# Nanobody replacements at a helical surface of a Dokdonella DUF2249 protein

The nanobody covers a largely nonpolar surface, formed by two helical stretches and an adjoining loop, on a DUF2249 domain-containing protein from Dokdonella sp. All structures and effects on binding are computed, not measured, and reflect how a structure prediction model judges the interface.

Target sequence: MIAVVMRDPAHAVSTPCEADEIDLRNLLAPEPLMRTLGLARQLPQGGGFTVLTPRWPHPLLAALTELGLRHHGQLLADGSARIRIERPLATFLPG

Starting nanobody: EVQLVESGGGLVQAGGSLRLSCVASGIDSSLELAAWYRQPPGNERDWVATIFIKLTFYADSVKGRFTVSRDNAKNTLYLQMNSLEPEDTATYYCWDHDRKIWGQGTLVTVSS

The predicted pose of the binder on its target:
């Protein structure tokens, strides 16, 4: 089996998961949400990680904003999403 | 050690309401990221609702009818179930994500 062919409908190309990314694309609700929130809550200042989710994760993004975490999402060709999540360094808030 | 104990299940007529409780006991139990699941007879365990800090999330099948909440002073997670349907019949389980533990379950039976 050529690995790419066995996962490929006509034009879909699976986006590879990088070694430092957490691939949650094969999990059913609520697992991508639950696992990502558990990790995000424990991020140290300046820390970050990337997850791949089965689809654009609207509820997750709302939760990350509530936590004060920076996030940036990229919609992938197969309809999944890559989400970078970071806890900003503590900064002085302008008065 | 942390234990989860669900209660509040029982027999109720369709259209009725029940409130389930899940009490966490033990040192450092917080239920900050916690969930309700249910297992209908003869079926797999399905997600129902999640609470994270102040945010709540629901499976489509229960949105608008069920409300998850938490009382931090009592270390208790609640599931208010309204407009119950026979399809809601299941054993309901509480899940603590941080400790990876389940409660023992409480049976809800909804009759026609």
């Amino acid at each position: 089996m050529i690995a790419v062919v066995m996962r490929d409908p006509a034009h879909a190309v699976s986006t590879p998961c990088e070694a430092d990314e957490i691939d949650l694309r094969n999990l059913l609700a609520p697992e991508p949400l639950m696992r990502t929130l558990g990790l995000a809550r424990q991020l140290p200042q300046g820390g970050g990680f990337t997850v791949l989710t089965p689809r654009w994760p609207h509820p997750l993004l709302a939760a990350l904003t509530e936590l004060g975490l920076r996030h940036h999402g990229q919609l992938l060709a197969d309809g999944s999403a890559r989400i970078r999540i970071e806890r900003p360094l503590a900064t002085f808030l302008p008065g | 050690e942390v234990q989860l104990v669900e209660s509040g299940g029982g027999l109720v007529q369709a259209g009725g309401s029940l409130r389930l409780s899940c009490v966490a006991s033990g040192i450092d139990s917080s239920l900050e990221l916690a969930a309700w699941y249910r297992q209908p007879p003869g079926n797999e365990r399905d997600w129902v609702a999640t609470i994270f800090i102040k945010l709540t999330f629901y499976a489509d099948s229960v949105k608008g009818r069920f409300t998850v909440s938490r009382d931090n002073a009592k270390n208790t997670l609640y599931l208010q179930m309204n407009s119950l349907e026979p399809e809601d019949t299941a054993t309901y389980y509480c899940w603590d994500h941080d400790r990876k533990i389940w409660g023992q379950g409480t049976l809800v039976t909804v009759s026609s």

Numbering is sequential along each chain and follows no antibody scheme. On the target, loop residue Pro30 leads into a helix bearing Leu33, Met34, Leu37 and Arg41, while the other stretch presents Pro59, Ala63, Glu66 and Leu67. Every replacement is in the binder. Each candidate is built on and compared with the current lead, initially the starting nanobody.

## Candidate 1: Phe52 to Gln, His97 to Leu

These replacements in CDR2 and CDR3 are predicted to be highly damaging. In the current lead, binder Phe52 rests against target Leu37, Arg41 and Leu67, and binder His97 against target Met34 and Arg35. The candidate cannot be placed reliably. A polar glutamine plausibly suits the leucines poorly, although either replacement could be responsible.

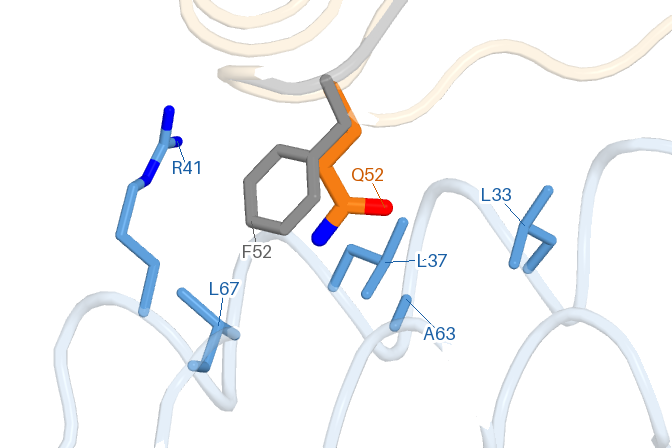
Phe52 to Gln, overlaid on the earlier pose near target Leu37, Arg41 and Leu67, with the old side chain gray, the new one orange and target residues blue. Dashes in these pictures mark polar contacts in a single prediction; the text goes by what most predictions agree on, which may be fewer bonds.

## Candidate 2: Leu33 to Trp, Leu55 to Lys, Phe57 to Arg

Computed binding goes down sharply. In the current lead, CDR1 Leu33 touches target Met34 and Leu37, CDR2 Leu55 meets target Ala63 and Glu66, and CDR2 Phe57 covers target Leu33, Pro59 and Ala63. No dependable binding mode emerges, perhaps because positive charges land on mostly nonpolar surface.

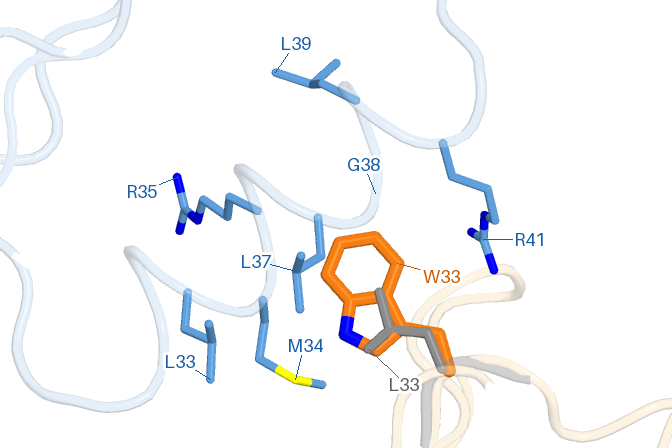
Leu33 to Trp, overlaid on the earlier pose beside target Met34, Leu37 and Gly38.

## Candidate 3: Leu33 to His, Phe57 to Arg, Asp98 to Tyr

This candidate is expected to be a much weaker binder, and its position on the target is uncertain. Polar side chains replace hydrophobic ones at binder positions 33 and 57, and tyrosine cannot reproduce the salt bridge from CDR3 Asp98 to target Arg41. Any of these could contribute.

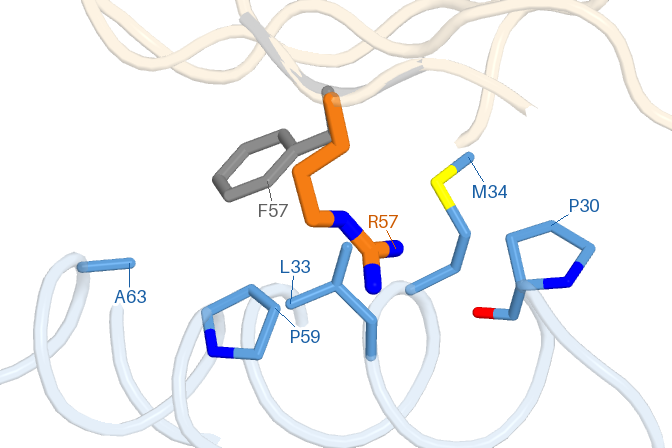
Phe57 to Arg, overlaid on the earlier pose near target Leu33, Pro59 and Ala63.

## Candidate 4: Leu33 to Ile, Phe52 to Tyr, Lys54 to His

The combination is predicted to be advantageous and becomes the current lead. Binder Tyr52 keeps an aromatic ring against target Leu37 and Arg41, trading Leu67 for Met34. Binder Ile33 only grazes target Met34 and Arg41, while CDR2 His54 brushes target Glu66 and Leu67, where lysine had no lasting contact.

Binder Asp60 gains a salt bridge to target Arg55, but binder Asp98 loses its bridge and framework Tyr37 leaves target Pro30. These mixed changes do not clearly explain the improvement.

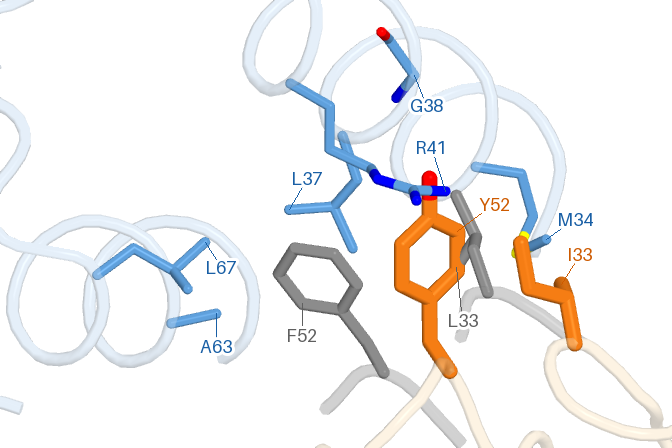
Phe52 to Tyr and Leu33 to Ile, with target Met34, Leu37, Arg41 and Leu67.

## Candidate 5: Tyr52 to Leu, Phe57 to Ala

The pair is predicted to destabilize the complex severely. Binder Phe57 spans target Leu33, Leu37, Pro59 and Ala63, whereas alanine holds no stable contact. Binder Leu52 reaches only target Leu33 and Leu37. The nanobody shifts, and a new hydrogen bond from its His97 to the target Met34 backbone apparently cannot offset the lost aromatic packing.

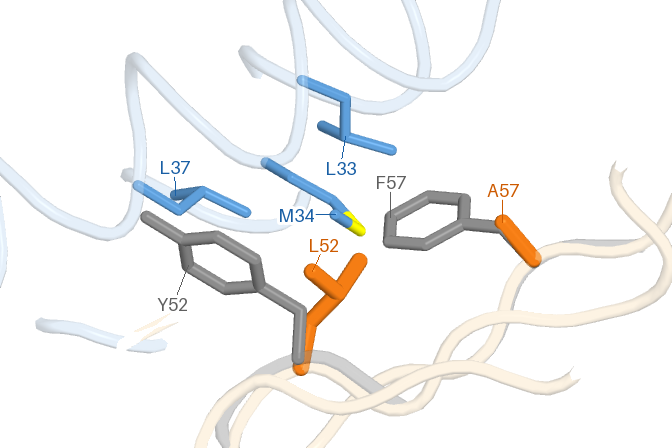
Tyr52 to Leu and Phe57 to Ala near target Leu33, Met34 and Leu37, with the old binder overlaid on the new pose.

## Candidate 6: Ile33 to Tyr, Thr50 to Ala, Tyr52 to Leu

This candidate is inferior by the score. Binder Tyr33 reaches further than isoleucine, lying along target Met34, Leu37, Gly38 and Arg41 and hydrogen bonding to the Met34 backbone. CDR2 Ala50 also meets target Met34, and binder Asp98 regains its salt bridge. However, binder Leu52 lacks tyrosine's contact with target Met34, binder Phe57 leaves target Pro59, and the binder Asp60 bridge disappears. These losses may outweigh the gains.

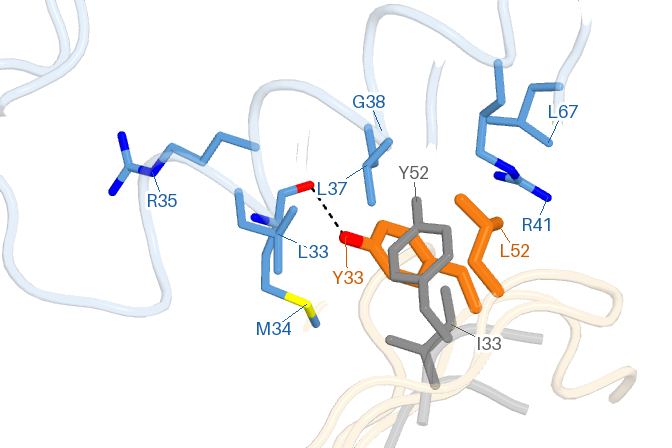
Tyr52 to Leu and Ile33 to Tyr, with target Met34, Leu37, Gly38 and Arg41.

## Candidate 7: His54 to Asn, Phe57 to Met, His97 to Phe

Computed binding goes down steeply, and no trustworthy pose remains. Methionine is hydrophobic but may be a poor substitute for the flat ring of binder Phe57 between the target helices. Its effect cannot be separated from replacing binder His97, which contacts target Met34, or the more peripheral His54.

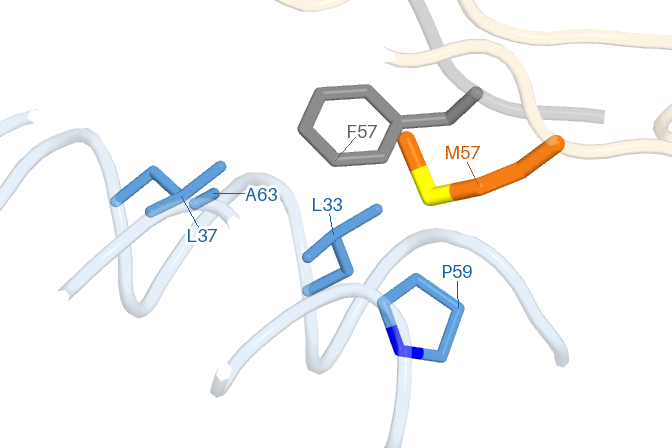
Phe57 to Met, with target Leu33, Leu37, Pro59 and Ala63.

## Candidate 8: Leu55 to Lys, His97 to Ile

These replacements are predicted to be very damaging. In the current lead, binder Leu55 lies against target Ala63, Glu66 and Leu67. Lysine could in principle pair with that glutamate, yet the candidate has no convincing placement. The site may prefer nonpolar packing, or the fault may lie in removing binder His97 from target Met34.

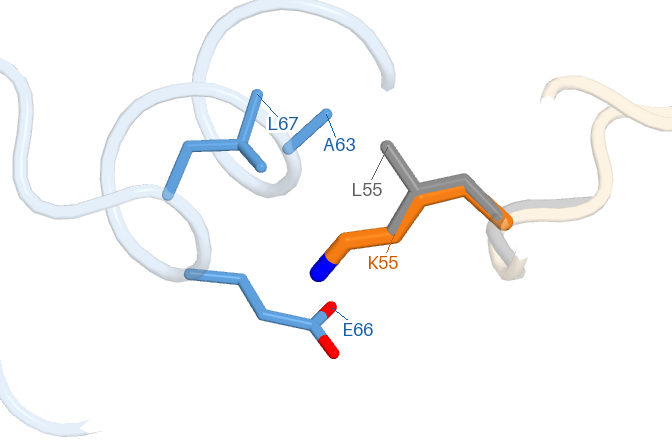
Leu55 to Lys, overlaid on the earlier pose beside target Ala63, Glu66 and Leu67.

## Candidate 9: Ile33 to Phe, Ile53 to Glu

This pair is predicted to stabilize the complex and is carried forward as the current lead. Binder Phe33 sits firmly against target Met34, Leu37 and Arg41, where isoleucine made only glancing contact. In CDR2, Glu53 turns a packing contact with target Arg41 into a salt bridge, and binder Asp98 bridges to that arginine again. Binder Tyr52 exchanges target Met34 for Leu67. Fuller nonpolar coverage and charge pairing may both help.

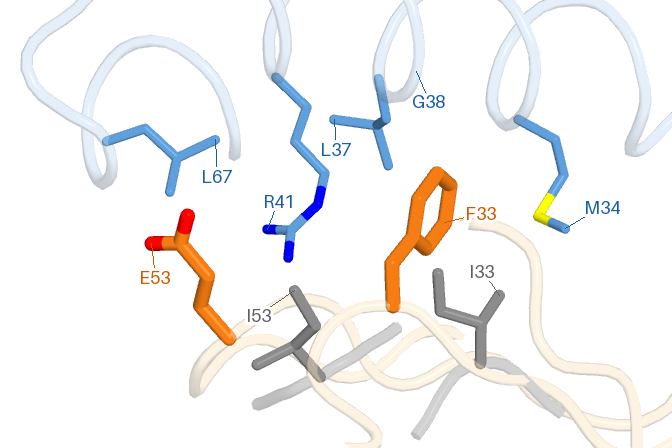
Ile33 to Phe and Ile53 to Glu, with target Met34, Leu37 and Arg41.

## Candidate 10: Phe33 to Leu, Tyr52 to Phe

Restoring these starting residues is expected to give a far weaker binder. Binder Leu33 keeps target Met34 and Leu37 but misses Arg41. Binder Phe52 preserves tyrosine's packing but lacks the hydroxyl for its hydrogen bond to the target Leu37 backbone. The binder Glu53 salt bridge also breaks. A looser hold around target Arg41 may contribute, although these modest changes do not fully explain so large a drop.

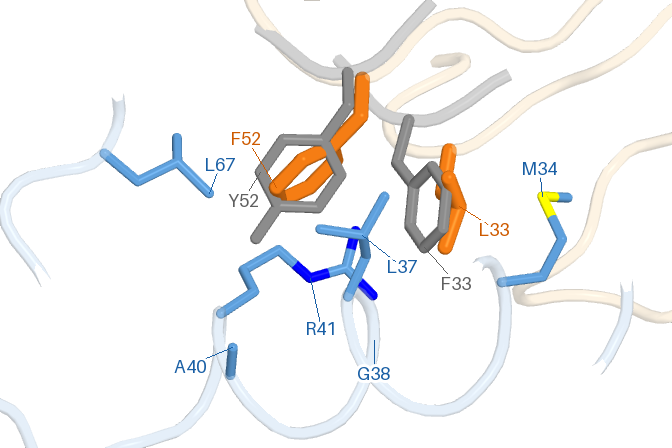
Tyr52 to Phe and Phe33 to Leu, with target Met34, Leu37, Arg41 and Leu67.

## Candidate 11: Thr50 to Ile, Leu55 to Trp

The candidate is markedly inferior by the score. Binder Ile50 adds target Pro30 to threonine's contact with Met34. Binder Trp55 keeps target Ala63 and Glu66 but exchanges Leu67 for Ala62. One or both side chains may be too bulky, though the contacts show no clear cause.

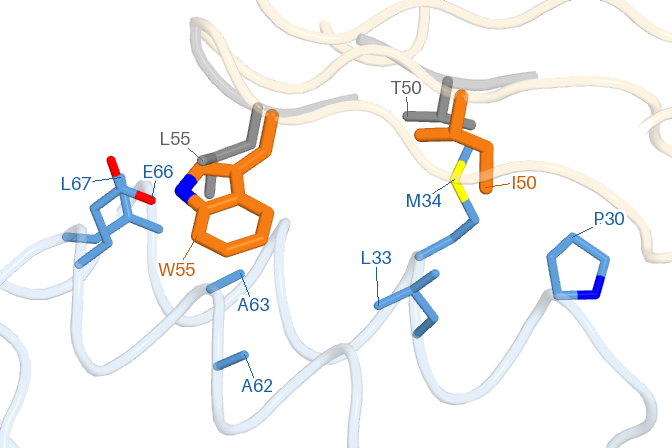
Leu55 to Trp and Thr50 to Ile, with target Pro30, Met34, Ala62, Ala63 and Glu66.

## Candidate 12: Ala35 to Ile, Tyr52 to Glu, Asp98 to Leu

Together these are predicted to destabilize the complex greatly, leaving its arrangement unresolved. Glutamate puts a charge where binder Tyr52 covers target Leu37 and Leu67, and leucine removes the binder Asp98 charge that pairs with target Arg41. CDR1 Ala35 has no persistent target contact, so enlarging it might instead crowd the nanobody itself.

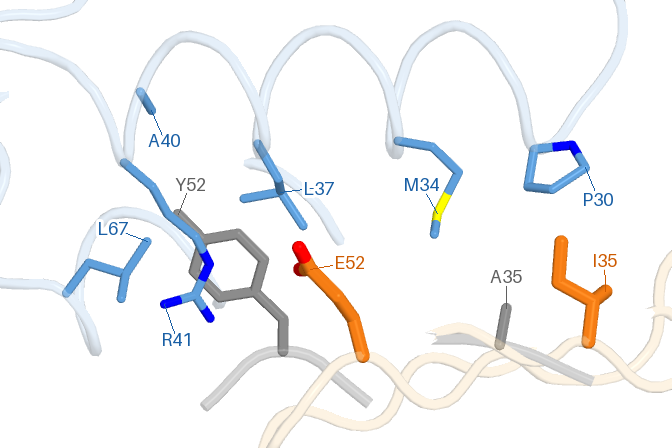
Tyr52 to Glu and Ala35 to Ile, with target Met34, Leu37, Arg41 and Leu67.

## Candidate 13: Glu32 to Asn, Phe33 to Thr

Computed binding goes down by a wide margin. CDR1 Asn32 loses glutamate's light touch on target Arg41, and binder Thr33 only skims target Met34. Binder Tyr52 also leaves target Arg41 and Leu67, and the binder Asp98 salt bridge is lost. The shorter side chains seem to loosen the neighboring interface as well.

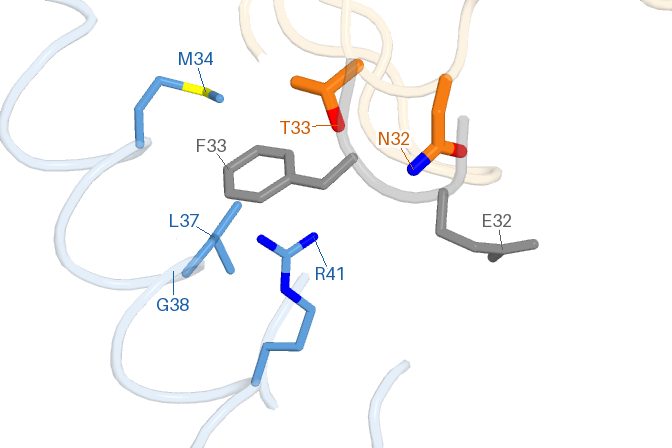
Phe33 to Thr and Glu32 to Asn, with target Met34, Leu37 and Arg41.

## Candidate 14: Phe33 to Ala, Tyr52 to Phe, Leu55 to Trp

This candidate is expected to be a weaker binder. Binder Ala33 scarcely reaches target Met34, while binder Phe52 gives up the backbone hydrogen bond and trades target Leu67 for Met34. In a shifted pose, binder Trp55 adds target Leu37, and both it and binder His54 hydrogen bond to target Glu66. These gains may only partly offset losing the ring at binder position 33 and the Asp98 salt bridge.

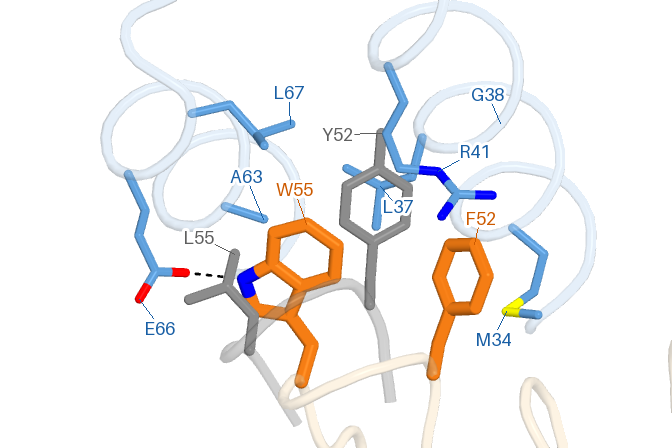
Leu55 to Trp and Tyr52 to Phe, with target Leu37, Ala63, Glu66 and Leu67.

## Candidate 15: Glu32 to Gln, Phe33 to Leu, Ala35 to Pro

These CDR1 replacements are predicted to be severely damaging. Binder Gln32 still brushes target Arg41 and binder Pro35 gains target Met34, but leucine at binder position 33 again falls short of the arginine. The binder's Tyr52 hydrogen bond and Glu53 salt bridge both vanish. Proline may also strain the backbone.

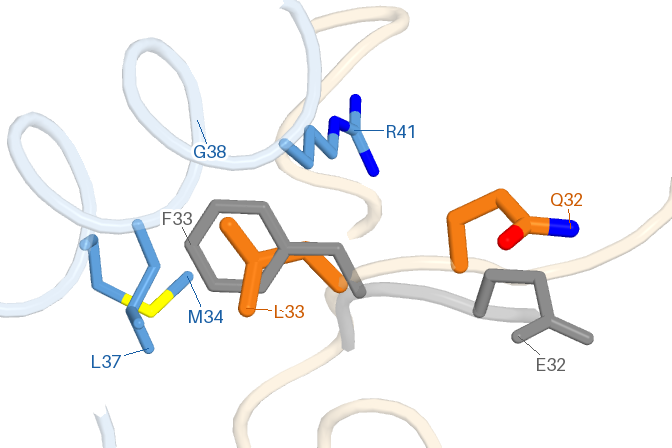
Phe33 to Leu and Glu32 to Gln near target Met34, Leu37 and Arg41, with the old binder overlaid on the new pose.

## Candidate 16: Thr50 to Val, Tyr52 to Phe

Computed binding goes up, and this candidate becomes the current lead. Valine resembles threonine in shape but has a methyl in place of the hydroxyl, and it touches target Pro30 as well as Met34. Framework Trp47 gains target Ala29. Binder Phe52 retains target Leu37, Arg41 and Leu67 without the hydrogen bond, while binder Phe33 and Glu53 lose their contacts with the arginine.

Better nonpolar fit near the target loop may outweigh those losses. Candidate 10 suffers similar losses, so its predicted decline probably has further causes.

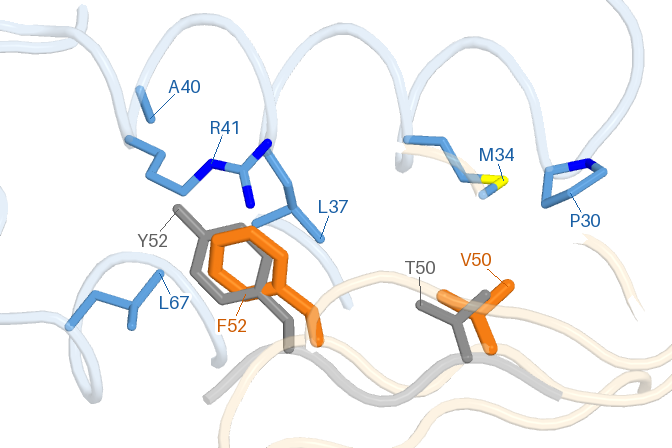
Tyr52 to Phe and Thr50 to Val, with target Pro30, Met34, Leu37, Arg41 and Leu67.

## The final design

Candidate 16 is the best overall, far superior to the starting nanobody by the score and with a confidently predicted interface. It carries Leu33 to Phe, Thr50 to Val, Ile53 to Glu and Lys54 to His, while position 52 has returned to phenylalanine.

Final nanobody: EVQLVESGGGLVQAGGSLRLSCVASGIDSSLEFAAWYRQPPGNERDWVAVIFEHLTFYADSVKGRFTVSRDNAKNTLYLQMNSLEPEDTATYYCWDHDRKIWGQGTLVTVSS

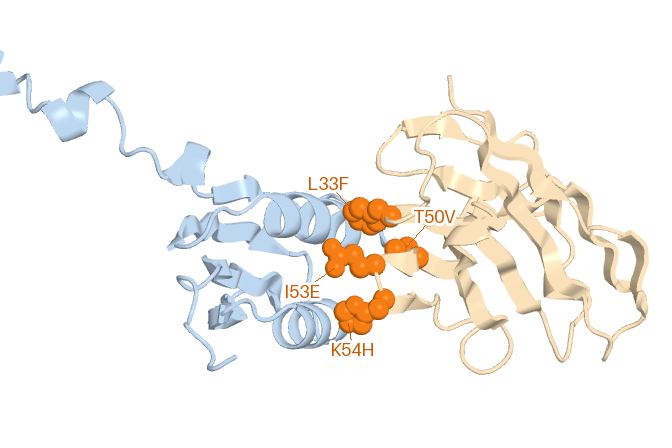
The final complex, with the target pale blue, the binder pale orange and side chains that differ from the start as orange spheres.

## What the predictions favor at this target

The predictions favor broad hydrophobic coverage of both helices, although no replacement is tested alone. The preferred binder has phenylalanine at position 33 over target Met34 and Leu37, and phenylalanine or tyrosine at 52 against target Leu37, Arg41 and Leu67. Binder Phe57 spans the helices, and binder Leu55 covers target Ala63, Glu66 and Leu67. Near target Pro30, a compact nonpolar valine at binder position 50 works alongside framework Tyr37 and Trp47.

Among polar residues, the predictions favor keeping binder His97 against target Met34 and binder Asp98 paired with target Arg41. The binder's Glu53 salt bridge and Tyr52 hydrogen bond appear dispensable.

Changes to avoid are those found only in candidates predicted to bind more weakly: very small side chains at binder position 33, nonaromatic ones at 52 or 57, lysine or tryptophan at 55, and hydrophobic substitutes for His97 or Asp98.